Reading replacements in a minibinder against a rhodanese domain protein

The target is a rhodanese domain-containing protein from Taibaiella.

Target sequence: MRILRNTGCYLLLLLLTTGIQATAQSAKGTGKWKAEQLISPEILAARIQSGEAANMLILNTGPVEDIPGAVHIGEVEKSANVKKLARFLDDQPRDKEIVIYCGCCPLSGCPNIEPAYKKLAQMKFTNFKILNMPQDLQEDWIDKGYPMPAKK

Starting minibinder sequence: DPYDEYLEMLYYTLATMYNNLRYHYFKKYQYYEYLAEYGGGDKEYYEEMADIYENIKDYYKELHLFYQQLLHEVRAEMAAKAAQ

The predicted pose of the binder on its target:
């Protein structure tokens, strides 16, 4: 009779339970971002419509469409786009007002925000926020009637 | 339409679940990428593990995108019916 003492079996159970726990934590919808790290879509949209966003830098770090005035970096889950972001940021003032957004997926689990957020912090930027789109660009921006670039 | 509401809940749940799995394996990918660059150990092993987790992450990314599209379509249909 063999008693199962193998670390491999215990590790497999840990992997399954870790996955379930991570899923449950993300399903609560609060994510890991604190309120002071976020800017609401309503506020950003109003600033774009009034022209008051002209002095800020809006960075699309995901795979979705550019909102008006955004600089397209691309999916920062790819290391090449983190490097592209760093090159773009290198000559920017460190107190520049910056908004980053992904819009591909729920903000609480978006792989296209954290790499950009970490890069901004590492480069000593002091004035940056994440556009708070809890679901995605479609639900939290486009369907709300917020501005999109003219079709061309 | 109660059937549209059921589908909305189902597609939202599946899209959320698969994105959480995608994100979990994205974090594992990041960990082994870090070890490959800075870990000082078996770089070839760490790169192989990173590749495995990137593939798993991308598998769940495709599932998330599939159910996210279905969610957007059912929500658009519900909005169209409400406007009639």
């Amino acid at each position: 009779m063999r008693i199962l003492r193998n670390t491999g079996c215990y590790l497999l159970l840990l992997l399954l339970t870790t996955g379930i726990q991570a899923t449950a934590q993300s399903a609560k919808g609060t994510g890991k971002w604190k309120a002071e790290q976020l800017i609401s879509p309503e506020i950003l949209a109003a600033r774009i419509q009034s022209g008051e966003a002209a002095n800020m830098l809006i960075l699309n770090t995901g795979p979705v469409e550019d909102i008006p005035g955004a600089v397209h970096i691309g999916e920062v889950e790819k290391s090449a786009n983190v490097k592209k972001l760093a090159r773009f940021l290198d000559d920017q003032p460190r107190d520049k007002e910056i908004v980053i957004y992904c819009g591909c997926c729920p903000l609480s689990g978006c792989p296209n925000i954290e790499p950009a957020y970490k890069k901004l912090a590492q480069m000593k930027f002091t004035n940056f926020k994440i556009l708070n789109m809890p679901q995605d660009l479609q639900e939290d921006w486009i369907d709300k009637g917020y501005p999109m670039p003219a079709k061309k | 339409d109660p059937y549209d509401e059921y589908l909305e809940m189902l597609y939202y749940t599946l899209a959320t679940m698969y994105n959480n799995l995608r994100y979990h394996y994205f974090k594992k990918y990041q960990y082994y990428e870090y070890l490959a660059e800075y870990g000082g150990g078996d770089k070839e092993y760490y790169e192989e593990m990173a590749d495995i987790y990137e593939n798993i992450k991308d598998y769940y990314k495709e599932l998330h995108l599939f159910y996210q599209q279905l969610l957007h379509e059912v929500r658009a249909e519900m909005a169209a019916k409400a406007a009639q």

All structures and outcomes here are computed, and none has been confirmed by experiment.

Round 1 takes the starting design as its baseline. In the binder's first helix, Y23 hydrogen-bonds to target K32 and E114 and rests on G109, C110 and P111, while Q30 grazes target E114 and P115. Do Y23S and Q30W together reduce predicted binding?

Result: Yes, sharply, and the model finds no reliable placement for the binder. Serine probably cannot cover the loop as the ring did, though the bulky tryptophan may share the blame.

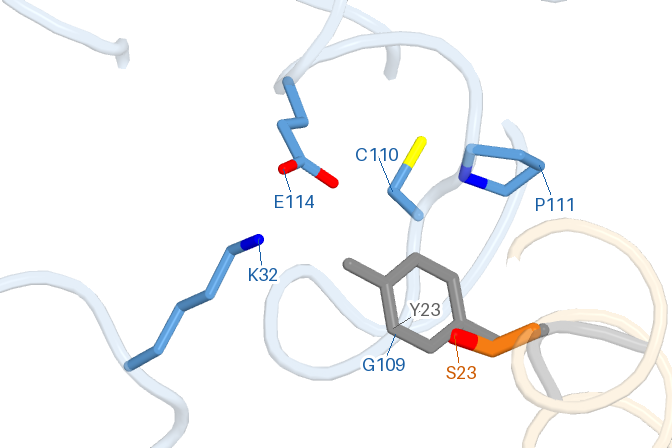
Y23S on the earlier pose near target K32, G109, P111 and E114, with the old side chain gray, the new one orange and target residues blue. Only one of the repeated predictions is pictured each time, with dashes for its possible hydrogen bonds; the text follows the consensus of the predictions, so the two can differ.

Round 2. Binder R22, also in the first helix, forms a salt bridge with target E77 and lies against P111. Would an R22W variant be predicted to bind better or worse than the baseline?

Result: Far worse, again with no dependable pose. Tryptophan is neutral and bulky, so it likely forfeits the charge pairing and fits poorly where a flexible arginine lay.

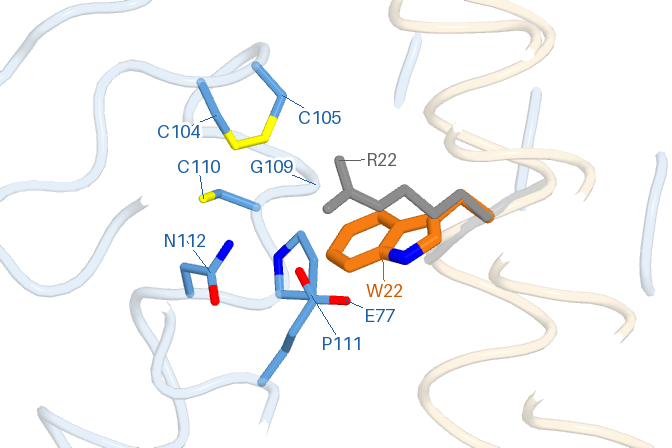
R22W on the earlier pose, with target E77, C104, C105 and P111.

Round 3. In the binder's second helix, H64 and Q68 both hydrogen-bond to the backbone of target C104. H64 also touches target C105, and Q68 bonds to D136. Which direction does predicted binding move with H64M and Q68R?

Result: Upward, and this variant becomes the baseline. M64 nestles against both target cysteines. R68 lies along target C105, bonds to the Q135 backbone and forms a salt bridge with D136. Elsewhere, binder R22 gains target E75 and binder E33 gains target S79, while Y23 loses its hydrogen bonds. A nonpolar side chain plausibly suits the cysteines and a positive one the aspartate, but this round cannot divide the credit.

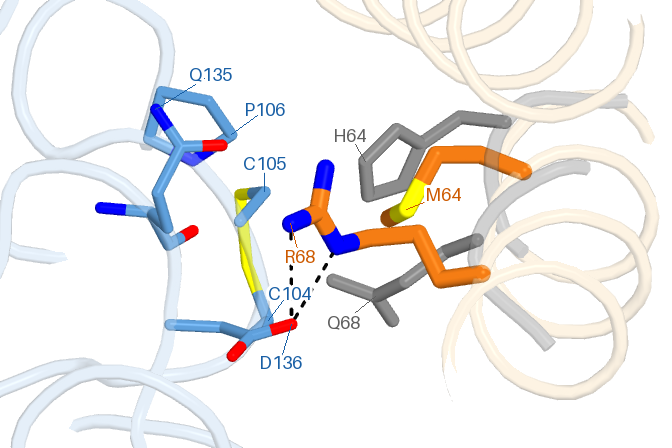
H64M and Q68R with target C104, C105, Q135 and D136.

Round 4. Binder Y12 only brushes target Q135, and binder L65 only brushes target C104. Is predicted binding gained or reduced with Y12L and L65I?

Result: Neither; it is about unchanged, so the baseline stays. Neither new side chain holds a steady contact, and there was apparently little to lose.

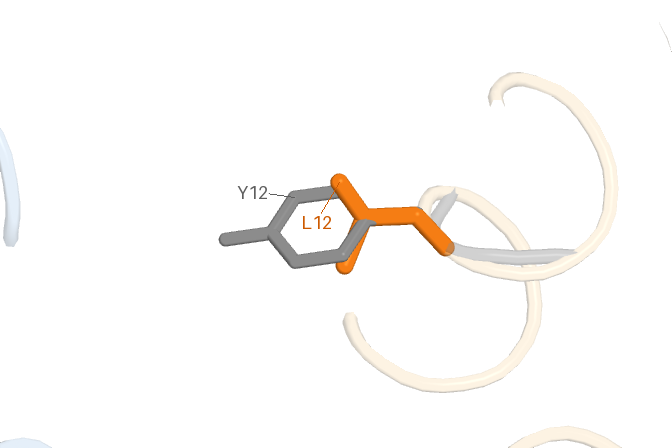
Y12L, with the old binder overlaid on the new pose and no target residue near enough to draw.

Round 5. Binder L65 still sits just within reach of target C104. Is an L65F variant expected to keep, gain or lose binding?

Result: Likely to gain, and F65 joins M64 and R68 in the baseline. The ring settles against target P63 and C104, probably spanning a gap that the smaller leucine and isoleucine leave open.

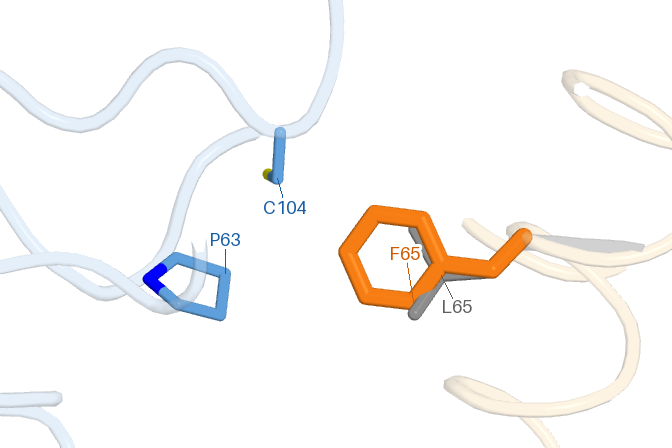
L65F with target P63 and C104, the old binder overlaid on the new pose.

Round 6. Late in the second helix, binder R75 leans on target E139 and forms a salt bridge with it. Say we make R75M: does the model give a gain, a loss or no real change?

Result: No real change, and R75 stays. Methionine still lies against E139 without the charge, which suggests that this salt bridge adds little.

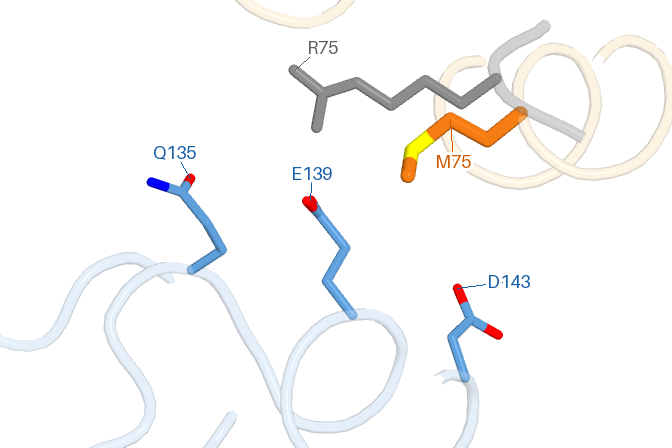
R75M with target Q135, E139 and D143.

Round 7. Binder A15 has no steady partner, whereas binder N19 touches target C105 and hydrogen-bonds to the G109 backbone. Do A15K and N19H reduce predicted binding?

Result: Yes, by a lot, and both are dropped. H19 keeps those contacts and adds target P106, while K15 skims Q135. But the binder shifts, parting R22 from target E75, Y23 from P111 and Y29 from S79. Added bulk may displace the first helix, though either replacement could be responsible.

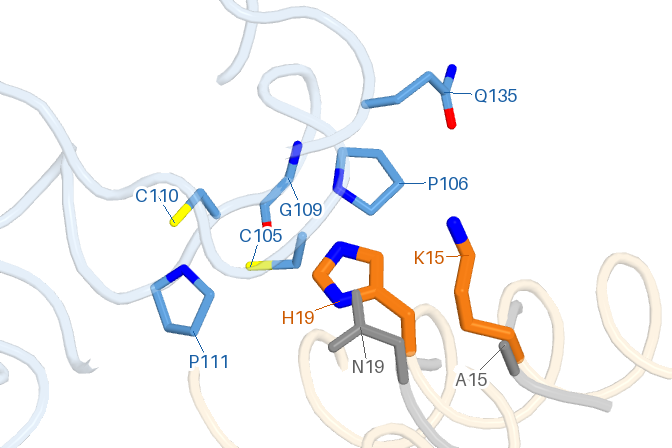
A15K and N19H with target C105, P106, G109 and Q135.

Round 8. Binder Y12 makes glancing contact with target Q135, and binder L14 makes no lasting contact. Should a variant with Y12A and L14A bind better or worse than the baseline?

Result: Neither; the prediction is about the same, and the baseline stands. The alanines have no steady partners, so these positions seem peripheral to binding.

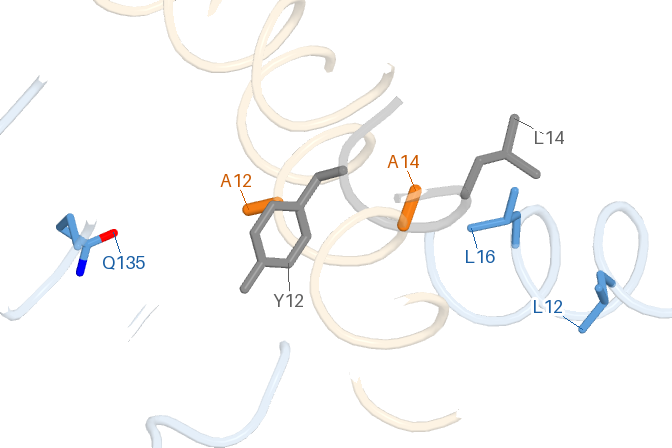
Y12A and L14A in the binder, with the target's L12, L16 and Q135.

Round 9. In the baseline, binder Y23 covers target G109 and P111. Which way does predicted binding move with Y23E?

Result: Steeply downward, so tyrosine stays. Glutamate touches only G109, and the pose shifts, costing binder R22 its bridge to target E75 and binder Y29 and E33 their bonds to target S79. Glycine and proline offer a surface suited to a flat ring, which neither glutamate nor the earlier serine supplies, a likely reason for the loss.

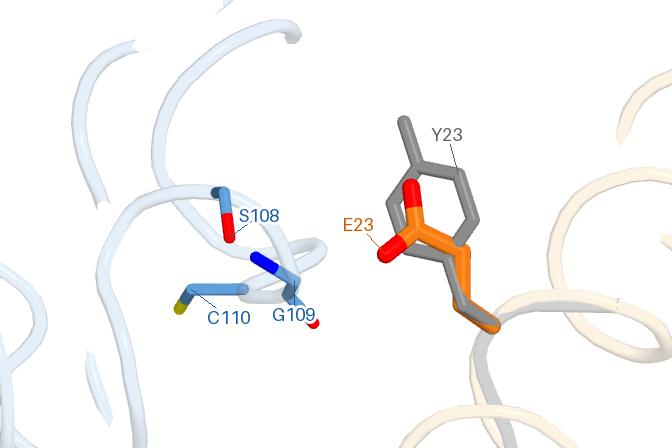
Y23E with target S108, G109 and C110, the old binder overlaid on the new pose.

Round 10. Binder K57, in the second helix, rests against target E77 and pairs with its charge. Is binding predicted to be gained or reduced with K57M?

Result: Neither, and K57 is retained. Methionine lies on target E77 and K78. Binder D58 gains a salt bridge to target K78, while R22 loses its bridge to E75. These exchanges may roughly cancel.

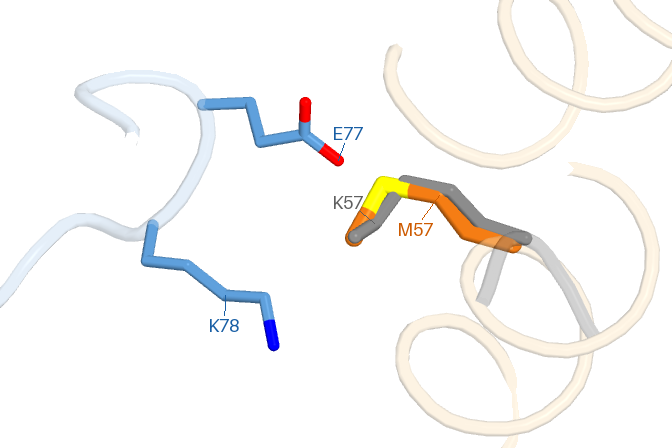
K57M with target E77 and K78.

Round 11. Binder M64 sits against target C104 and C105. Would M64H, restoring the original residue, be expected to keep, gain or lose binding?

Result: Likely to lose, so methionine stays. Histidine recovers its hydrogen bond to the C104 backbone, but the pose shifts and binder R68 leaves target C105. This isolates a benefit of M64 in the present design, probably because a flexible, nonpolar chain fits the cysteines better than a polar ring.

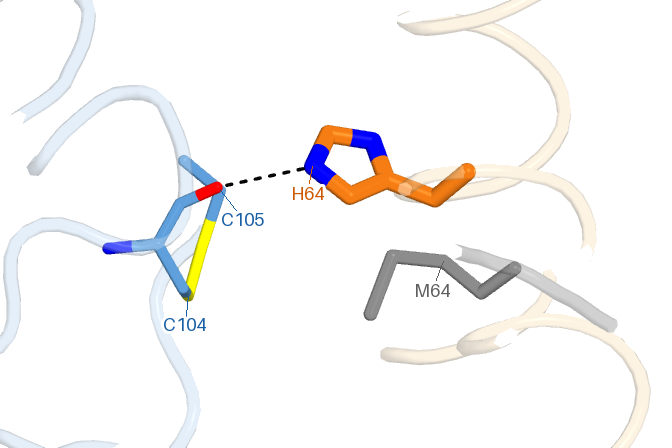
M64H with target C104 and C105.

Round 12. Binder F65 contacts target P63 and C104, and binder R75 pairs with target E139. Suppose we introduce F65W and R75T: a predicted gain, loss or no real change?

Result: Loss, and neither is kept. W65 touches only P63, and T75 has no steady partner. Binder R68 also loses its bond to target Q135, and H72 its contact with E139. Tryptophan may be too large or threonine too short; the pair leaves that open.

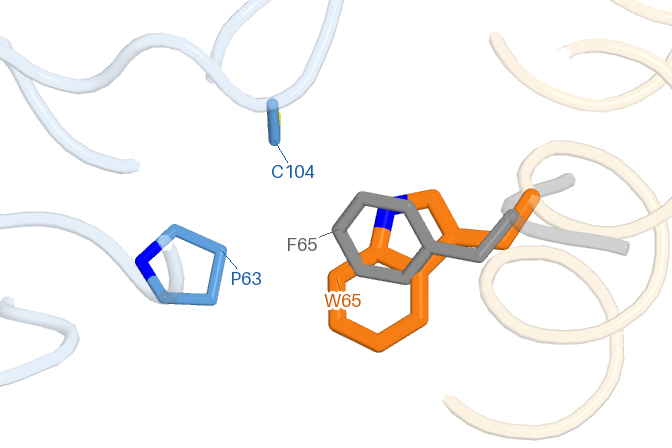
F65W with target P63 and C104.

Round 13. Binder L10, early in the first helix, has no stable contact with the target. Does L10F reduce predicted binding?

Result: No, it roughly holds, and the baseline is unchanged. Phenylalanine finds no partner either. The pose shifts and binder Y29 loses its bond to target S79, apparently at little cost.

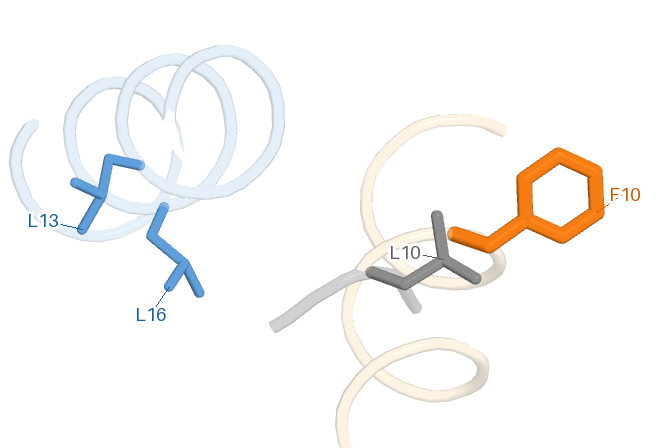
L10F with the target's L13 and L16.

Round 14. Binder L14 has no regular partner, while binder D58 sits near the like-charged target E77. With L14F and D58N, is predicted binding better or worse than the baseline's?

Result: Neither, so they are not carried forward. F14 gains no steady contact, N58 just grazes E77, and binder Y29 again loses target S79. Removing the like charge brings no evident benefit, so the repulsion may be mild.

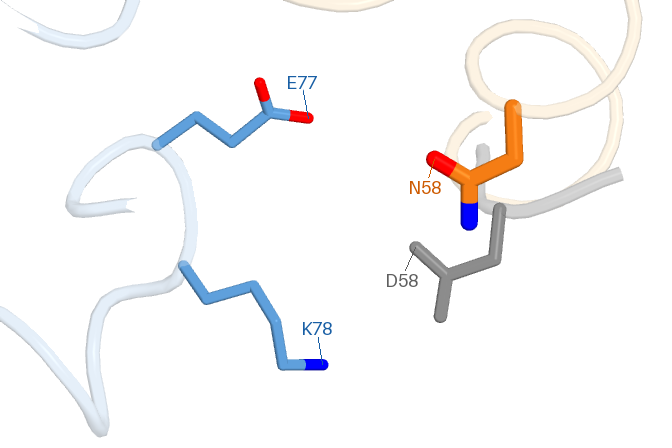
D58N with target E77 and K78.

Round 15. Binder Y29 hydrogen-bonds to the backbone of target S79, and binder R68 engages target C105, Q135 and D136. Where does predicted binding go with Y29W and R68Q?

Result: Downward, and the baseline stands. W29 rests on target E77, and binder E33 also loses target S79. Q68 hydrogen-bonds to target C104 and D136 but cannot form a salt bridge. Since the Y29 bond vanished harmlessly in earlier rounds, suspicion falls on losing arginine, though tryptophan could contribute.

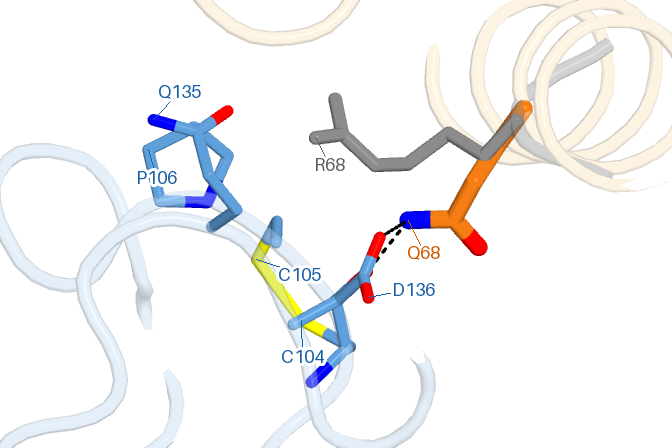
R68Q with target C104, C105, Q135 and D136.

Round 16. Binder H72 hydrogen-bonds to target D136 and lies against Q138 and E139. Is predicted binding gained or reduced with H72R?

Result: Reduced, so histidine remains. Arginine forms a salt bridge with D136 and still touches Q138, but neither it nor binder R75 now rests against target E139. With binder R68 already pairing with D136, histidine's compact fit may be worth more than another charge.

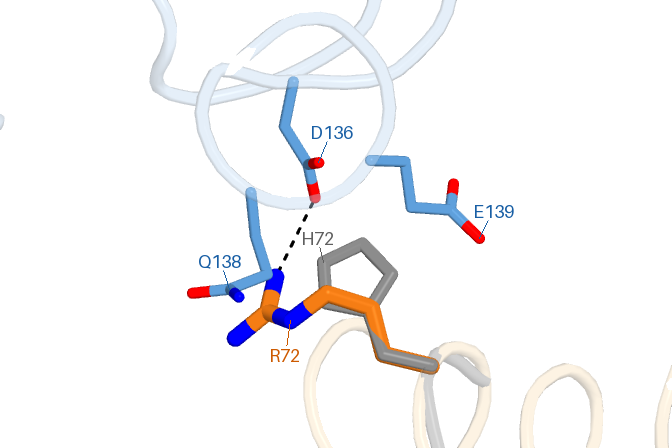
H72R with target D136, Q138 and E139, the old binder overlaid on the new pose.

Round 17. Binder E33, in the first helix, hydrogen-bonds to target S79. Is an E33Y variant expected to keep, gain or lose binding?

Result: Likely to lose, and E33 stays. Tyrosine presses on S79 without that bond, and the pose shifts, breaking contacts from binder Y29, R68 and H72. The ring may be too bulky here, nudging both helices out of place.

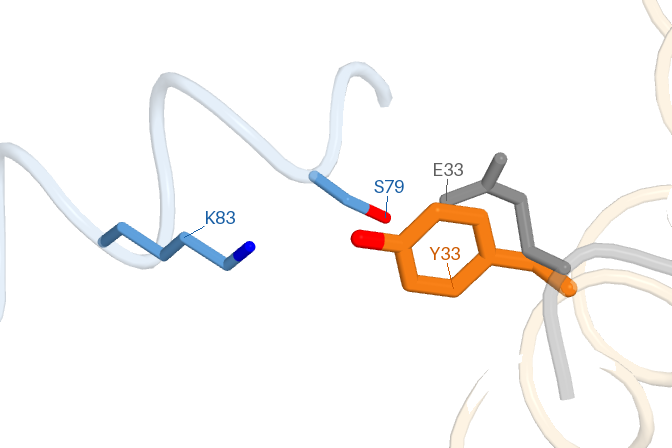
E33Y with target S79 and K83.

The best design overall is the one from round 5, carrying H64M, L65F and Q68R. Its modelled interface is confident, and it is predicted to bind far better than the start.

Final sequence: DPYDEYLEMLYYTLATMYNNLRYHYFKKYQYYEYLAEYGGGDKEYYEEMADIYENIKDYYKELMFFYRQLLHEVRAEMAAKAAQ

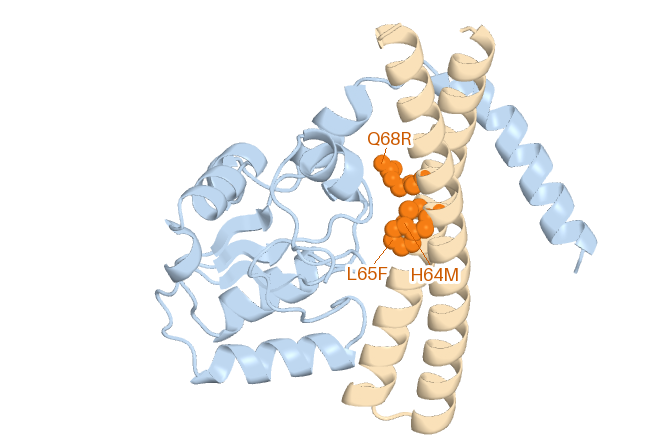
The whole final complex, with the target pale blue, the binder pale orange and the side chains changed from the start as orange spheres.

On the binder's first helix, the predictions favor arginine at 22 to pair with target E75 and E77, tyrosine at 23 over target G109 and P111, and glutamate at 33 to bond with target S79. Keeping A15 and N19 looks prudent, though they were only changed together.

On the second helix, they favor nonpolar cover for target P63, C104 and C105, from methionine at 64 and phenylalanine at 65. Beside target D136 they favor histidine at 72 and, less certainly, arginine at 68.

Binder positions 10, 12, 14, 57 and 58 tolerate the replacements tried, and 75 accepts methionine. The predictions argue against removing the ring at 23, putting bulky aromatics at 22 or 33, and trading a close fit at 64 or 72 for an extra hydrogen bond or salt bridge.